Engineer: The target is holo-[acyl-carrier-protein] synthase from Nitrososphaerota: MKLLIGIDLQDLKKFRRAVNRSGDRFLKRIFTEREISYCYRFKDPIPHLAARFSAKEAFAKALKPVLEGRVFEWREIEVVSRGGKPVFNFSKRVMDALEKLGISDVELSLSHSGDYAVAVVLVSKC

The starting nanobody, numbered sequentially along its chain, is: QVQLQESGGGLVQPGGSLRLSCAASGSTSGIVAMGWYRQVPGKERELVATINSSGYTYFADSARGRFTISRGNAKNTVYLQMNNLKPEDTAVYYCWSGRENDYDNDTWGQGTQVTVSS

How does it sit?

Analyst: Every structure and outcome here is computed, not measured. The binder's CDR2 lies against the target's helical Ile36 and Tyr40 and the loop at Phe42 and Lys43. CDR1 and CDR3 converge on the target's Arg41, while CDR3 also reaches Tyr38 and Ser81.

Engineer: Round one is S54N with D106S. The binder's Ser54 rests against target Lys43, and its Asp106 forms a salt bridge with Arg41. Which way does predicted binding move?

Analyst: Sharply downward. No reliable pose emerges, so neither mutation can be singled out. The starting design remains the parent.

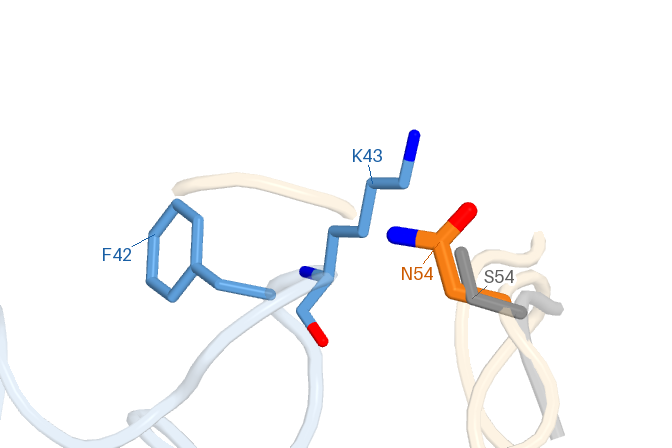
S54N near target Phe42 and Lys43, overlaid on the parent's pose, with old side chains gray, new ones orange and target residues blue. Each close-up shows one of several predicted models, with close polar atoms joined by dashes; some don't hold up in repeat predictions, and the text doesn't count them.

Engineer: Val32 packs against target Arg41, and Arg99 hydrogen-bonds to it through the backbone. True or false: V32Y with R99W is predicted to outperform the parent.

Analyst: False, it falls far behind, without a dependable pose. Two large aromatics may crowd the space around Arg41.

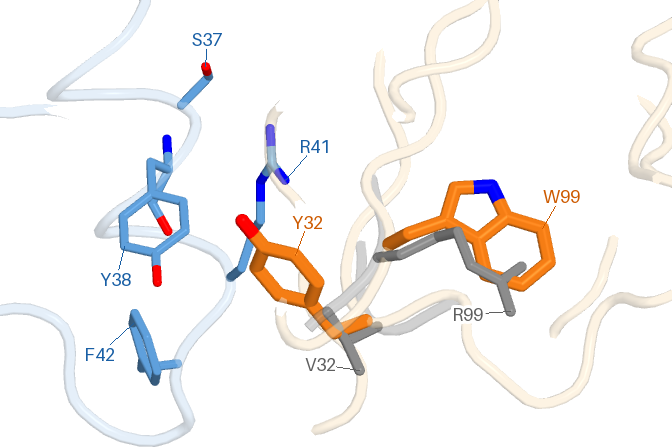
V32Y and R99W overlaid on the parent's pose, near target Tyr38, Arg41 and Phe42.

Engineer: Tyr103 touches target Arg34, Tyr38, Val80 and Ser81, and Asp106 pairs with Arg41. After Y103P and D106S, does predicted binding go down?

Analyst: No, it goes up, and this becomes the parent. The pose shifts. Pro103 sits on target Tyr38, its backbone hydrogen-bonding to Arg41, which Ser106 also bonds to. CDR2 gains contacts with target Tyr40 and Lys43, while the binder's Ala33 and Leu47 lose some. Proline may stiffen CDR3 in a useful shape, though the credit belongs to the pair.

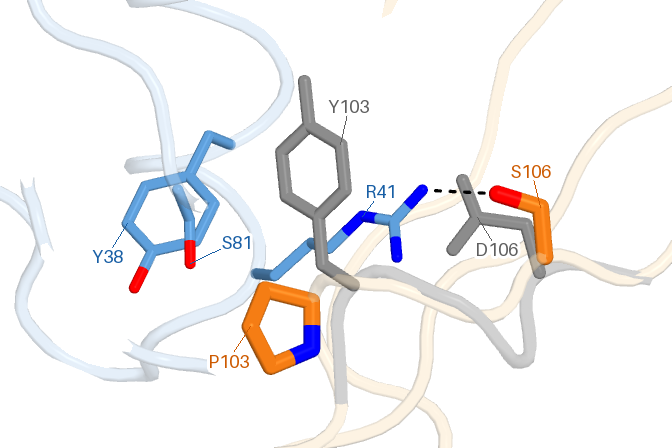
Y103P and D106S near target Tyr38, Arg41 and Ser81, with the old binder overlaid on the new pose.

Engineer: Ser54 now hydrogen-bonds to the backbone of target Lys43, and Arg99 only grazes Arg41. Do S54N and R99S make a better predicted binder?

Analyst: No, a much worse one, with no settled pose. Arg99 may matter for loop shape, since its slim contact explains little.

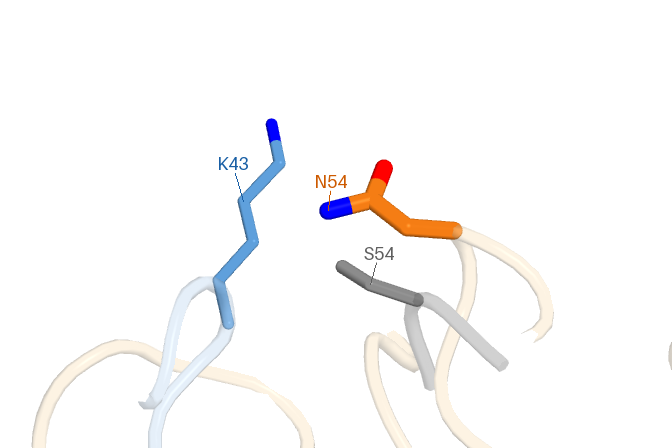
S54N beside target Lys43.

Engineer: Take T28V with R99S. Thr28 has no lasting target contact, and Arg99 just brushes Arg41. Is the target predicted to be held more firmly?

Analyst: No, far less firmly, and the pose is uncertain. Each replacement of Arg99 so far has fared badly, suggesting a structural role, although it never changes alone.

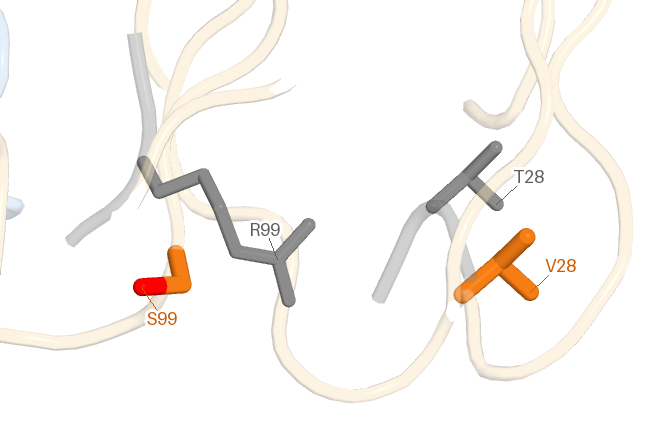
R99S and T28V, with no target residue close enough to draw.

Engineer: Ser54 bonds to the target's Lys43 backbone, and Asn101 now lacks a steady partner. Where does predicted binding go with S54N and N101D?

Analyst: Steeply down, with no trustworthy pose. An added negative charge might disturb an already acidic CDR3, but the contacts don't settle it.

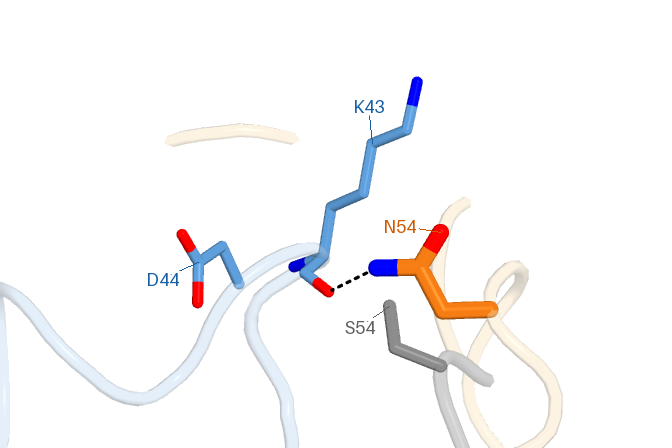
S54N near target Lys43 and Asp44.

Engineer: Ser54 has that same bond, and Trp96 hardly reaches target Arg41. True or false: S54N with W96T beats the parent in predicted binding.

Analyst: True, by a wide margin, making it the new parent. Asn54 keeps the Lys43 bond, and Thr96 makes no steady contact. Elsewhere, the binder's Val32 gains packing on target Phe42, Ala33 returns to Arg41, and Glu100 bonds to Arg41 backbone to backbone. Removing the bulky tryptophan plausibly lets the loops settle closer. S54N fares poorly with other partners, which points toward W96T without isolating it.

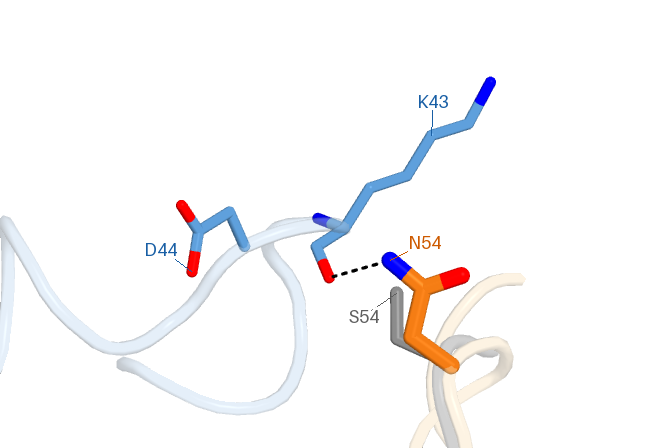
S54N shown with target Lys43 and Asp44.

Engineer: Tyr56 hydrogen-bonds to target Arg16 and covers Tyr40, Pro45 and Ile46. Tyr58 lies across Leu27, Lys28, Glu33, Ile36 and Tyr40. Do Y56E and Y58A lower predicted binding?

Analyst: Yes, greatly, leaving no convincing pose. Neither a charged glutamate nor a small alanine is likely to replace a ring on this partly hydrophobic surface.

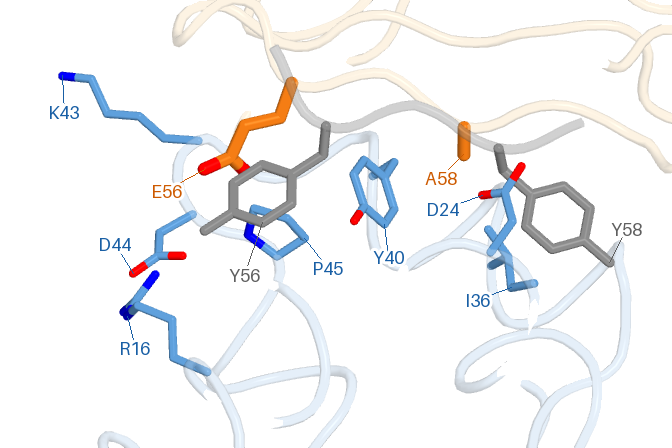
Y58A and Y56E near target Arg16, Ile36, Tyr40 and Pro45.

Engineer: Ser53 skims target Lys43. Pro103 packs against Tyr38 and Phe42, with a backbone bond to Arg41. Do S53D and P103Y improve the binder in the prediction?

Analyst: No, they make it much worse. Asp53 still only skims Lys43. Tyr103 keeps proline's contacts and adds packing on Arg41, but the binder's Val32 loses Phe42, Ala33 loses Arg41, and Tyr37 loses its hydrogen bond to target Ser37. The larger ring may displace neighbouring parts of the binder.

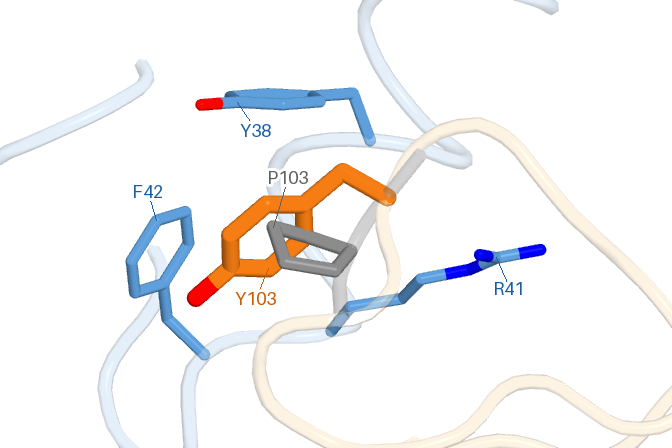
P103Y near target Tyr38, Arg41 and Phe42.

Engineer: Asn52 packs on target Tyr40 and bonds to the Tyr40 and Phe42 backbone, while Asn54 bonds to the Lys43 backbone. Do N52D and N54D give a firmer modelled grip?

Analyst: No, a far looser one, without a reliable pose. Asparagine can donate hydrogen bonds to backbone carbonyls and aspartate cannot, which may be the trouble.

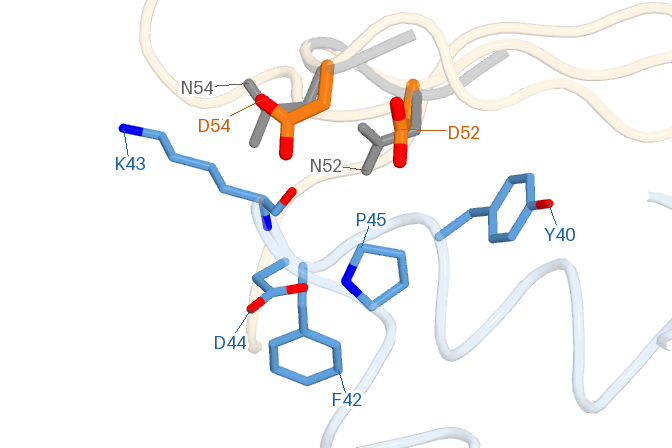
N52D and N54D overlaid on the parent's pose, along target Tyr40 and Phe42 through Pro45.

Engineer: Thr50 touches target Tyr40, and the backbone of Phe59 bonds to Asp24. In which direction do T50F and F59R take predicted binding?

Analyst: Far downward. Phe50 packs on target Ser37 and Tyr40, and Arg59 forms a salt bridge with Asp24. However, the binder's Tyr58 leaves Tyr40, and its Tyr37 and Glu100 lose their hydrogen bonds. Bulk at position 50 may wedge the surfaces apart.

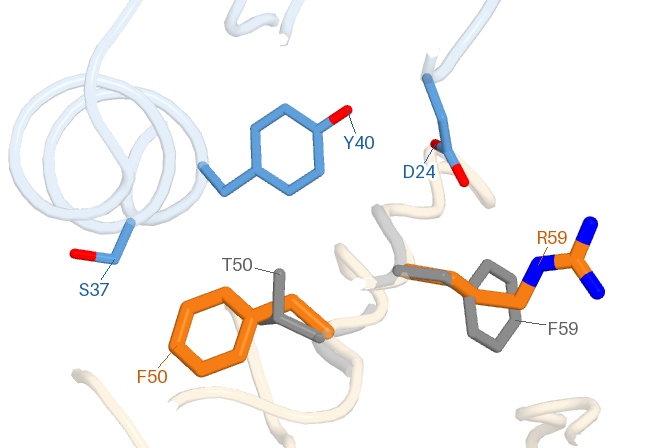
T50F and F59R near target Asp24, Ser37 and Tyr40.

Engineer: Tyr58 spans the target patch from Leu27 to Tyr40, and Pro103 sits on Tyr38 and Phe42. True or false: Y58R with P103V is expected to outperform the parent.

Analyst: False, it trails badly and has no clear pose. It probably misses tyrosine's flat face, proline's rigidity, or both.

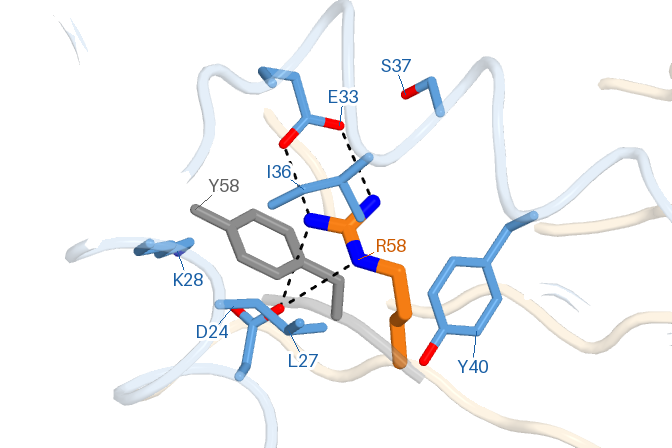
Y58R near target Leu27, Lys28, Glu33, Ile36 and Tyr40.

Engineer: The backbone of Thr57 bonds to target Tyr40. Glu100 has its backbone bond to Arg41 and packs on Phe42. Does predicted binding drop after T57D and E100G?

Analyst: Yes, though less drastically. Both backbone bonds survive, but Gly100 loses the Phe42 packing, and Asp57 sits near target Asp24, where repulsion is likely. The binder's Asn52 also loses its bond to Tyr40.

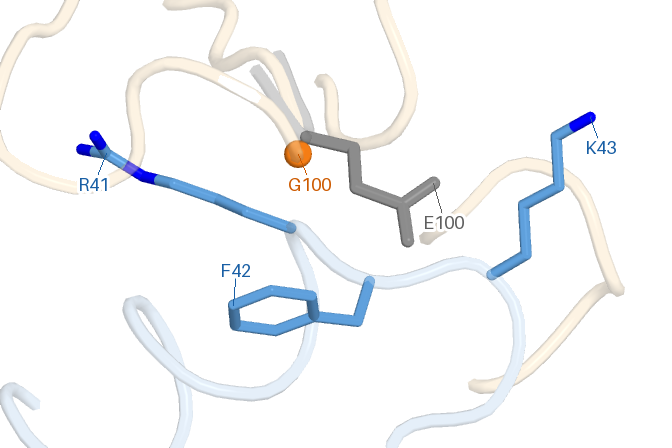
E100G near target Arg41, Phe42 and Lys43.

Engineer: Asn52 bonds to the target backbone at Tyr40 and Phe42, and Glu100 contacts Arg41 and Phe42. Is N52E with E100H a better binder as modelled?

Analyst: No, much worse, with the pose unresolved. Like aspartate, glutamate at 52 lacks a side-chain donor, a possible cause that can't be separated from the histidine's effect.

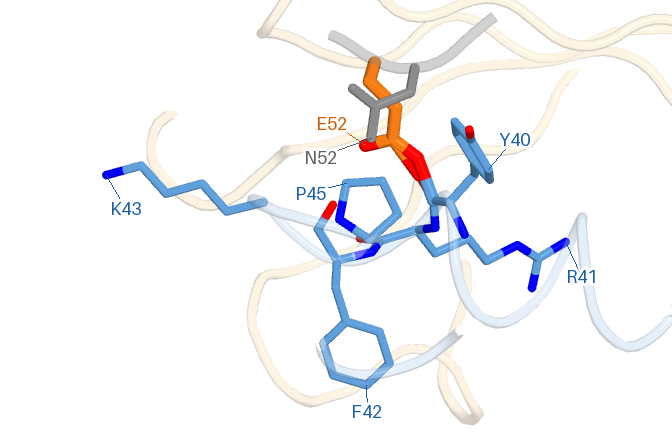
N52E near target Tyr40, Phe42 and Pro45.

Engineer: Pro103 contacts target Tyr38, Phe42 and Arg41, and Asn105 only brushes Arg41. Do P103F and N105G leave the target more firmly bound in the prediction?

Analyst: No, much less firmly. Phe103 packs on those same residues but drops the Arg41 backbone bond, while Gly105 makes one. Despite some new packing elsewhere, the binder's Val32, Ala33 and Tyr37 lose the same contacts as with Tyr103, again suggesting that an aromatic ring here gets in the way.

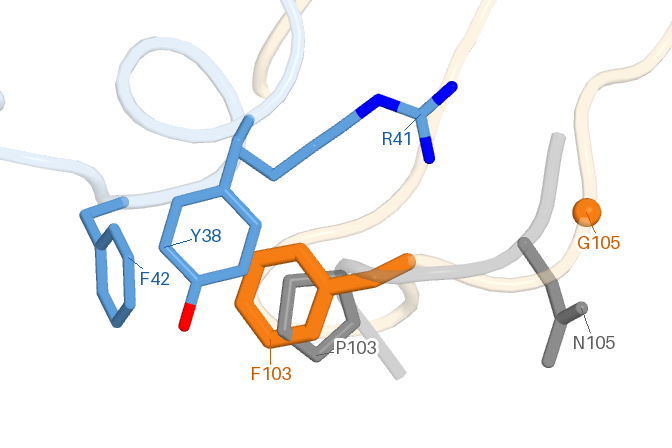
P103F and N105G near target Tyr38, Arg41 and Phe42.

Engineer: Gly98 lightly touches target Arg41, and Asp104 hydrogen-bonds to Ser81. Which way does predicted binding go with G98P and D104W?

Analyst: A long way down, with no dependable pose. Proline may forbid a backbone shape that glycine allows, and tryptophan puts bulk in place of a small polar contact.

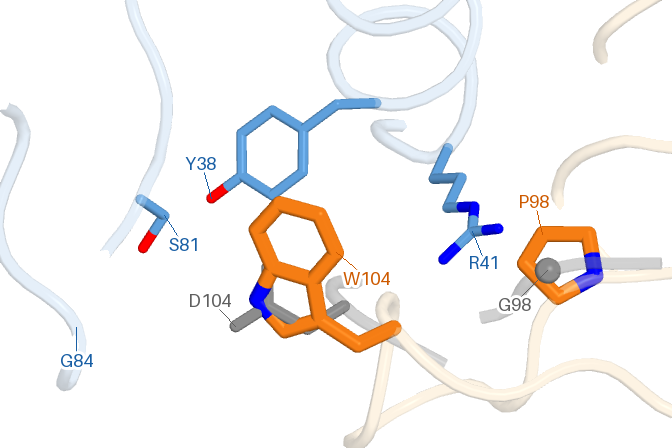
D104W and G98P near target Tyr38, Arg41, Ser81 and Gly84.

Engineer: Which design comes out best overall?

Analyst: The one from round seven, carrying S54N, W96T, Y103P and D106S. Its predicted binding is far better than the start's, with moderate confidence in the interface. Its sequence is: QVQLQESGGGLVQPGGSLRLSCAASGSTSGIVAMGWYRQVPGKERELVATINSNGYTYFADSARGRFTISRGNAKNTVYLQMNNLKPEDTAVYYCTSGRENDPDNSTWGQGTQVTVSS

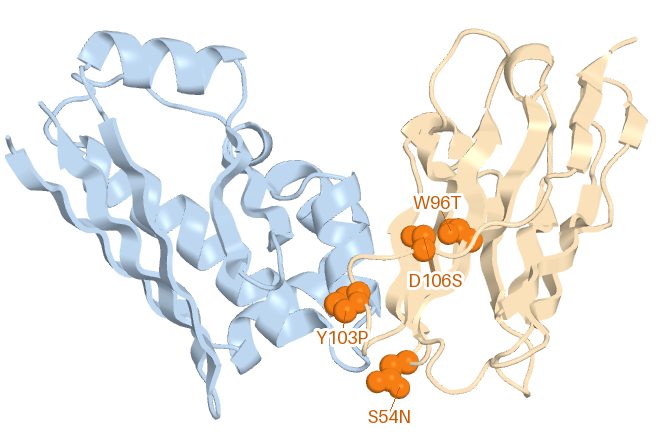
The final complex, with the target pale blue, the binder pale orange and changed side chains as orange spheres.

Engineer: So what does this target want?

Analyst: The predictions favor a close fit around the target's Tyr40 to Lys43, though paired mutations leave individual roles inferred. In the binder's CDR2, that means tyrosines at 56 and 58 for packing, a compact residue at 50, and neutral hydrogen-bond donors at 52 and 54 for the target's backbone. Around target Arg41, they favor small side chains at binder positions 32, 33, 96 and 106, proline at 103, and keeping Gly98, Arg99 and Glu100. At the edges, the binder's Asp61 pairs with Lys28, Arg64 with Asp24, and Asp104 with Ser81. They disfavor new acidic residues in CDR2 and added bulk near Tyr40 or Arg41, where a local gain tends to come with losses elsewhere.